The target is an SH3-like domain-containing protein from Amphiplicatus metriothermophilus: MRRLAIASLKTLVLIVHLTAAPAAAQAGPAMAAGPADALSARPARRTNTPSGEPVPRFVSLKSDETYCRAGPSFDHPVTARYVRAGAPVLVVAETVDHWRKIRDVEGAECWIHKTMLGQVSHVIAQTETTLRARPDAQAPARARLAPGVMAKIERRQDGWLRIAAGGVRGWAERGGLWGADLSVAPHN

The starting design is a 63-residue minibinder: MIIAFIIKDEDGEEIKVIAPLLPDEDIKEKIKETIKLLGLKPAKENMEVEVFFNGKLYKKIKI

The site comprises target residues R142 to M150, which form two strand segments joined by the A146–P147 loop, along with A165 to V168 and the loop residue E128. The binder's second strand lies along it, with K16 and I18 making backbone hydrogen bonds to the target, while L37 and L38 reach in from the binder's first helix. Every structure here is predicted and every outcome computed; nothing has been measured.

The first mutant combines M1E and I18F. Binder M1 only grazes target R84, whereas I18 rests on A143, L145, V149, A165, G166 and V168, and its backbone bonds to R144 and A146. Predicted affinity falls sharply, and no reliable complex emerges. An aromatic ring may be too bulky at this enclosed position, though the new glutamate could contribute.

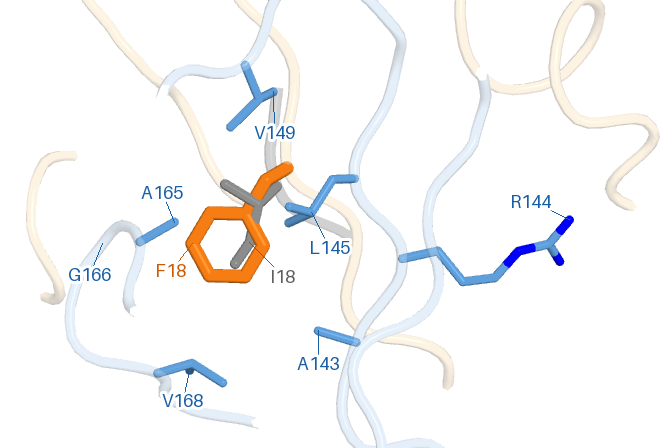
Binder mutation I18F near target A143, L145, V149 and V168, with the old side chain gray, the new one orange and target residues blue. Dashes in these pictures mark polar contacts in a single prediction; the description keeps to bonds found in a majority of the models.

Returning to the starting design, the next mutant carries I2L and K16I. I2, on the first strand, brushes target V149, M150 and G166, and K16 lies against A143 and V168. The pair is predicted to be beneficial and becomes the working design. L2 now packs against V149, A165 and G166. I16 keeps the backbone bond to R144 and the A143 contact but leaves V168, and I18 loses A143. Leucine's fit may help, as may removing a positive charge near the target's arginines.

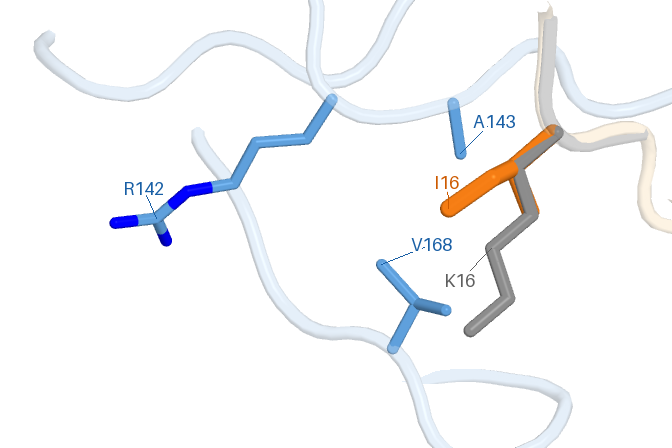
Binder mutation K16I beside target R142, A143 and V168.

L38R and L40W follow. Helix residue L38 leans on target E128, and loop residue L40 skims R144. This mutant is far inferior by the score and cannot be placed with confidence. Arginine might seem a natural partner for E128, but it also brings positive charge close to R144, and tryptophan may crowd the same area.

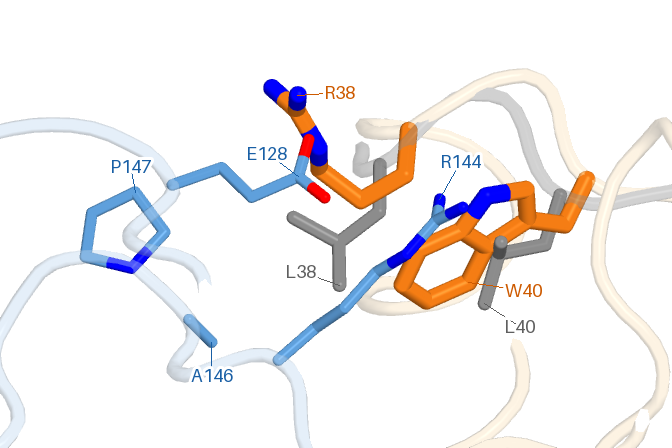
Binder mutations L38R and L40W, overlaid on the earlier pose, with target E128, R144, A146 and P147.

Another mutant pairs L38R with I18T, altering both the E128 contact and the residue seated among target L145, V149, A165, G166 and V168. Predicted affinity drops steeply, again without a dependable pose. Threonine is branched like isoleucine, but its hydroxyl probably suits these nonpolar surroundings poorly. With L38R present, its own cost is unknown.

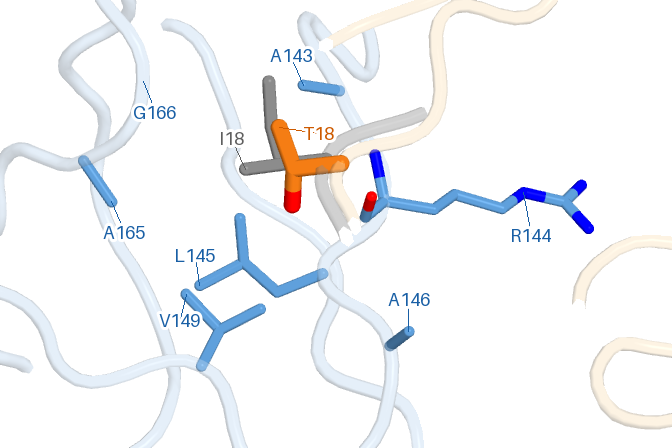
Binder mutation I18T, overlaid on the earlier pose, among target A143, L145, V149 and A165.

Next come L2I and A19P. L2 sits against target V149, A165 and G166, while A19 has only glancing contact with A146 and V149. Predicted affinity decreases. I2 loses V149, P19 meets G148 and V149, and the binder moves. I15 takes over the A143 contact and a backbone bond to R144, E14 forms a salt bridge with that arginine, and I16 and I18 lose their bonds to it. Proline lacks an amide hydrogen and fits strands poorly, which may explain the slipped pairing.

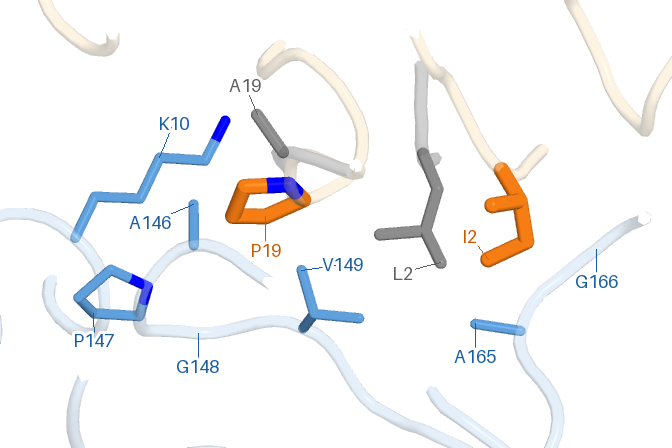
Binder mutations L2I and A19P near target A146, G148, V149 and A165, with the old binder overlaid on the new pose.

I16Y is then tried with L22N. I16 touches target A143 and pairs with the R144 backbone; L22, in a loop, has no lasting target contact. The mutant is superior by the score, so both mutations enter the working design. Y16 retains those interactions, reaches V168 and hydrogen-bonds to the backbone of G166, while L38 gains A146. N22 merely grazes V13. Tyrosine is the likelier contributor, since its ring covers nonpolar surface and its hydroxyl finds a partner, but it is not tested alone.

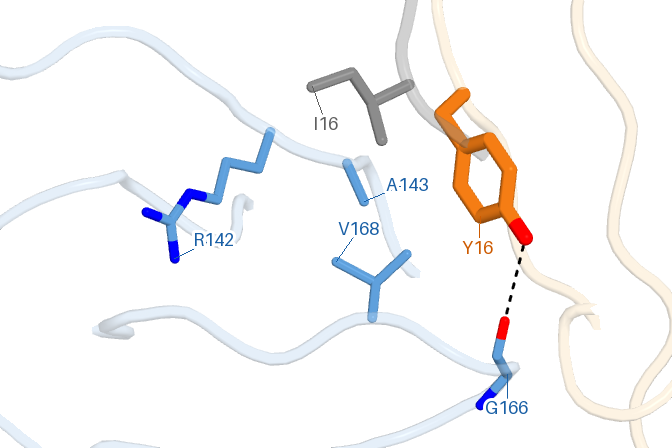
Binder mutation I16Y with target R142, A143, G166 and V168.

The mutations L37A and L38I change the helix, where L37 rests on target P147 and L38 on E128 and A146. Together they are predicted to be deleterious. I38 keeps its neighbors and adds packing and a backbone hydrogen bond with R144, but A37 no longer holds P147. The binder shifts, and Y16 loses its bond to G166. Alanine is probably too short to cover the proline ring.

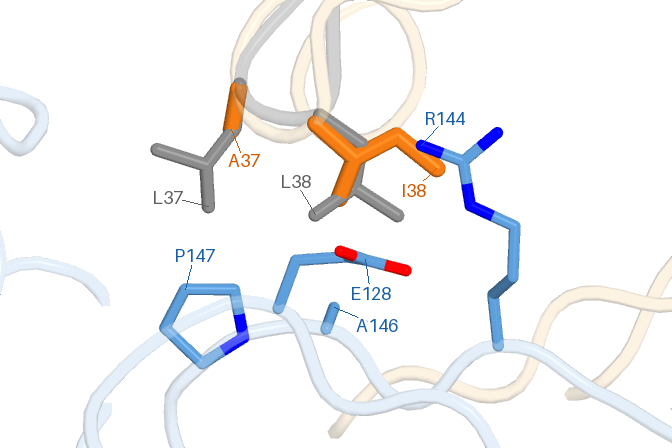
Binder mutations L38I and L37A near target E128, R144, A146 and P147, with the old binder overlaid on the new pose.

The same leucines, on P147 and on E128 and A146, are next changed by L37I and L38H. A large fall in predicted affinity results, and the pose is uncertain. Isoleucine branches close to the backbone, which helices tolerate less well, and histidine's flat, polar ring may be a poor substitute for leucine.

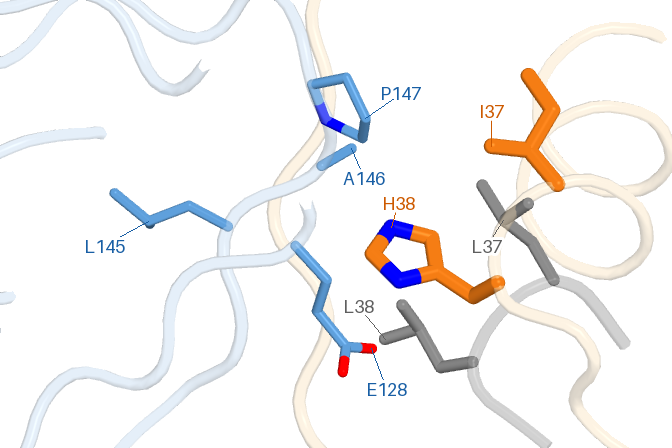
Binder mutations L38H and L37I beside target E128, L145, A146 and P147.

V17D and A19M alter the second strand. V17 lightly touches target R144, and A19 does the same to A146 and V149. By the score this mutant is much inferior, with no trustworthy binding mode. Such faint contacts do not explain the loss. Side chains alternate along a strand, so these two probably face the binder's own core, where a charge or extra bulk could disturb the fold.

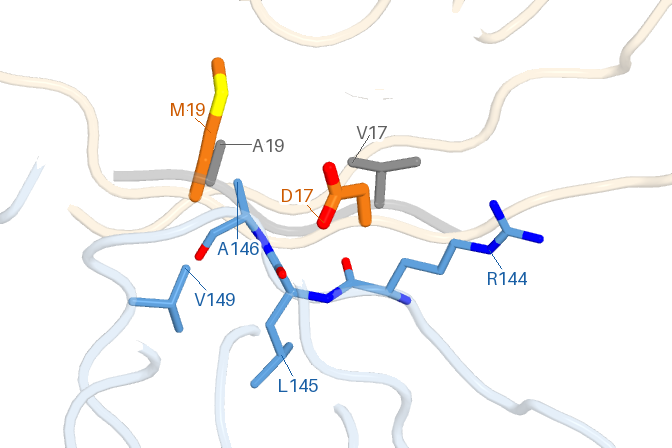
Binder mutations V17D and A19M, overlaid on the earlier pose, with target R144, L145, A146 and V149.

The next mutant contains I18V and L40I. I18 contacts target L145, V149 and G166 and bonds to the R144 and A146 backbone, while L40 is just within reach of R144. Predicted affinity rises, and this becomes the working design. V18 preserves all of those interactions despite being smaller. I40 settles against R144, and the L38 backbone gains a hydrogen bond to it. Closer engagement of R144 is a plausible reason, though the two mutations cannot be separated.

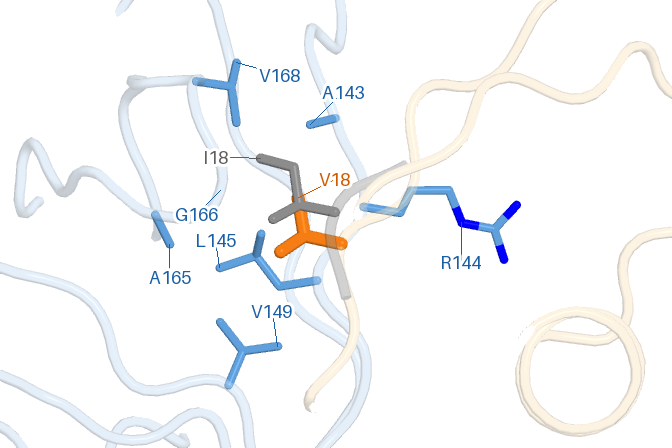
Binder mutation I18V among target A143, L145, V149, A165 and V168.

N22Y is now combined with L38H. N22 makes no consistent target contact, whereas L38 lies against E128, R144 and A146 and hydrogen-bonds to R144 through its backbone. The pair is predicted to be strongly deleterious, and the complex is poorly defined. Histidine at 38 has now accompanied a large loss with different partners, suggesting that this spot favors an aliphatic side chain despite the charges around it.

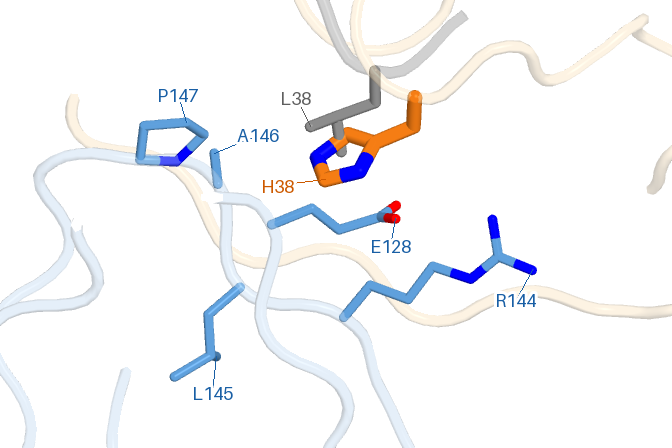
Binder mutation L38H near target E128, R144, A146 and P147.

L2Y and Y16K replace the leucine on target V149, A165 and G166 and the tyrosine that spans A143 and V168 and bonds to G166. Predicted affinity decreases greatly. Y2 hydrogen-bonds to R84 and the M150 backbone but leaves A165, and K16 keeps its packing without the G166 bond. In the altered pose, V18 trades G166 for V168 and P20 loses G148. The new hydrogen bonds apparently cannot make up for what is lost.

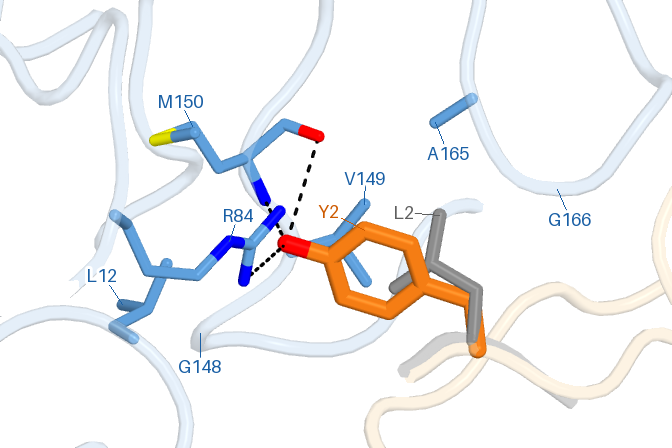
Binder mutation L2Y with target R84, V149, M150, A165 and G166.

L2V comes next, together with V17S. L2 packs against target V149, A165 and G166, and V17 is at the fringe of R144. The result is inferior by the score. V2 only brushes V149 and G166, S17 remains marginal, and the binder moves so that L37 loses P147 and I40 loses R144. Valine seems too short here, and serine may support the strand less well.

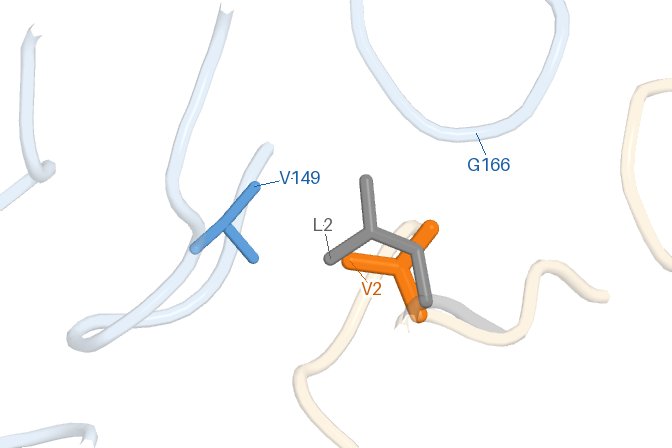
Binder mutation L2V near target V149 and G166, with the old binder overlaid on the new pose.

In V18F with L37V, the residues replaced are the valine against target L145, V149 and G166 and the leucine against P147. Predicted affinity falls a long way. V37 still meets P147, and F18 keeps the backbone bonds while adding A143, A165 and V168 and leaving V149. However, the pose changes, and both L2 and Y16 lose their hold on G166. Consistent with the earlier I18F mutant, the ring may gain its contacts by displacing its neighbors.

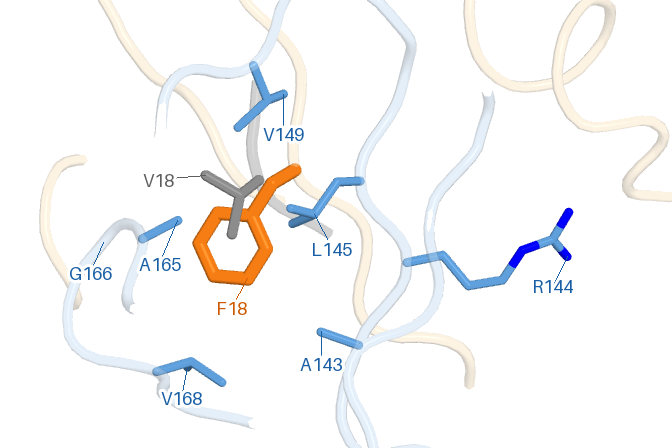
Binder mutation V18F among target A143, L145, V149, A165, G166 and V168.

Y16K is also tried with A19E. Y16 covers target A143 and V168 and bonds to G166, while A19 skims A146 and V149. These mutations are predicted to be highly deleterious. K16 again lacks the G166 bond, E19 adds no contact, and the shifted binder loses V18's contact with G166 and L38's with A146. Both mutants that restore lysine fare badly, which supports a preference for tyrosine, though a charge at 19 may also hurt.

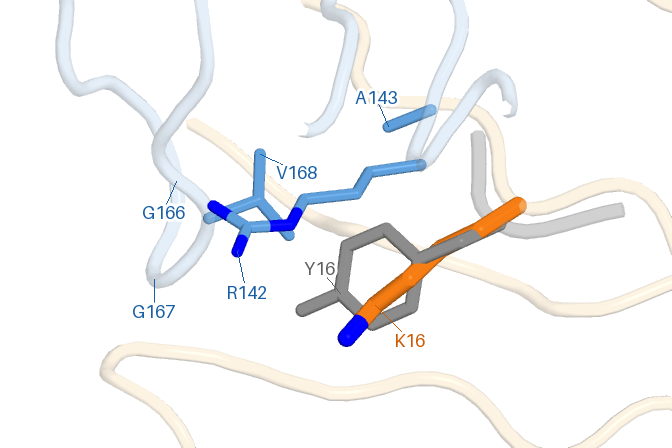
Binder mutation Y16K beside target R142, A143, G166 and V168.

The best design overall is the working design, which differs from the start by I2L, K16Y, I18V, L22N and L40I. It is far superior to the start by the score, and its interface is predicted with confidence: MLIAFIIKDEDGEEIYVVAPLNPDEDIKEKIKETIKLLGIKPAKENMEVEVFFNGKLYKKIKI

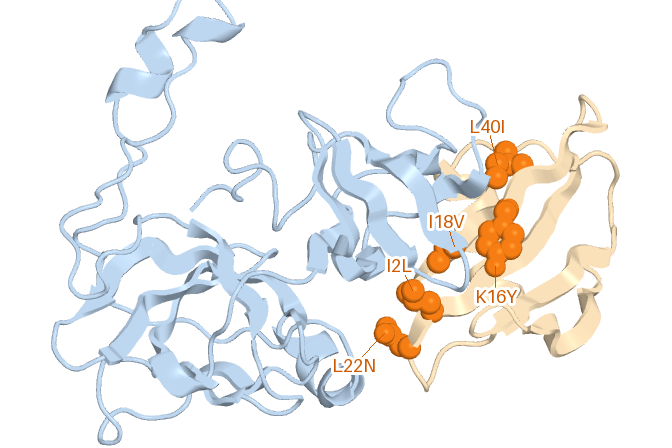
The final complex, with the target pale blue, the binder pale orange and side chains that differ from the start as orange spheres.

For this target, the predictions favor a binder strand that pairs with the backbone of R144 and A146 through positions 16 and 18. They favor tyrosine at 16, covering A143 and V168 and bonding to G166, and a compact, branched hydrophobic residue at 18, against L145 and V149. Leucine at 2 fits V149, A165 and G166, and P20 rests on G148. Leucines at 37 and 38 cover P147 and the E128–A146 patch, while I15, L38 and I40 pack against R144.

The predictions disfavor lysine at 16, aromatic or polar residues at 18, arginine or histidine at 38, and the replacements tried for L2 and L37. V17 and A19 also appear best left alone, although they hardly touch the target. Because every mutant carries two mutations, these preferences are inferences, firmest where the same substitution gives the same result with different partners.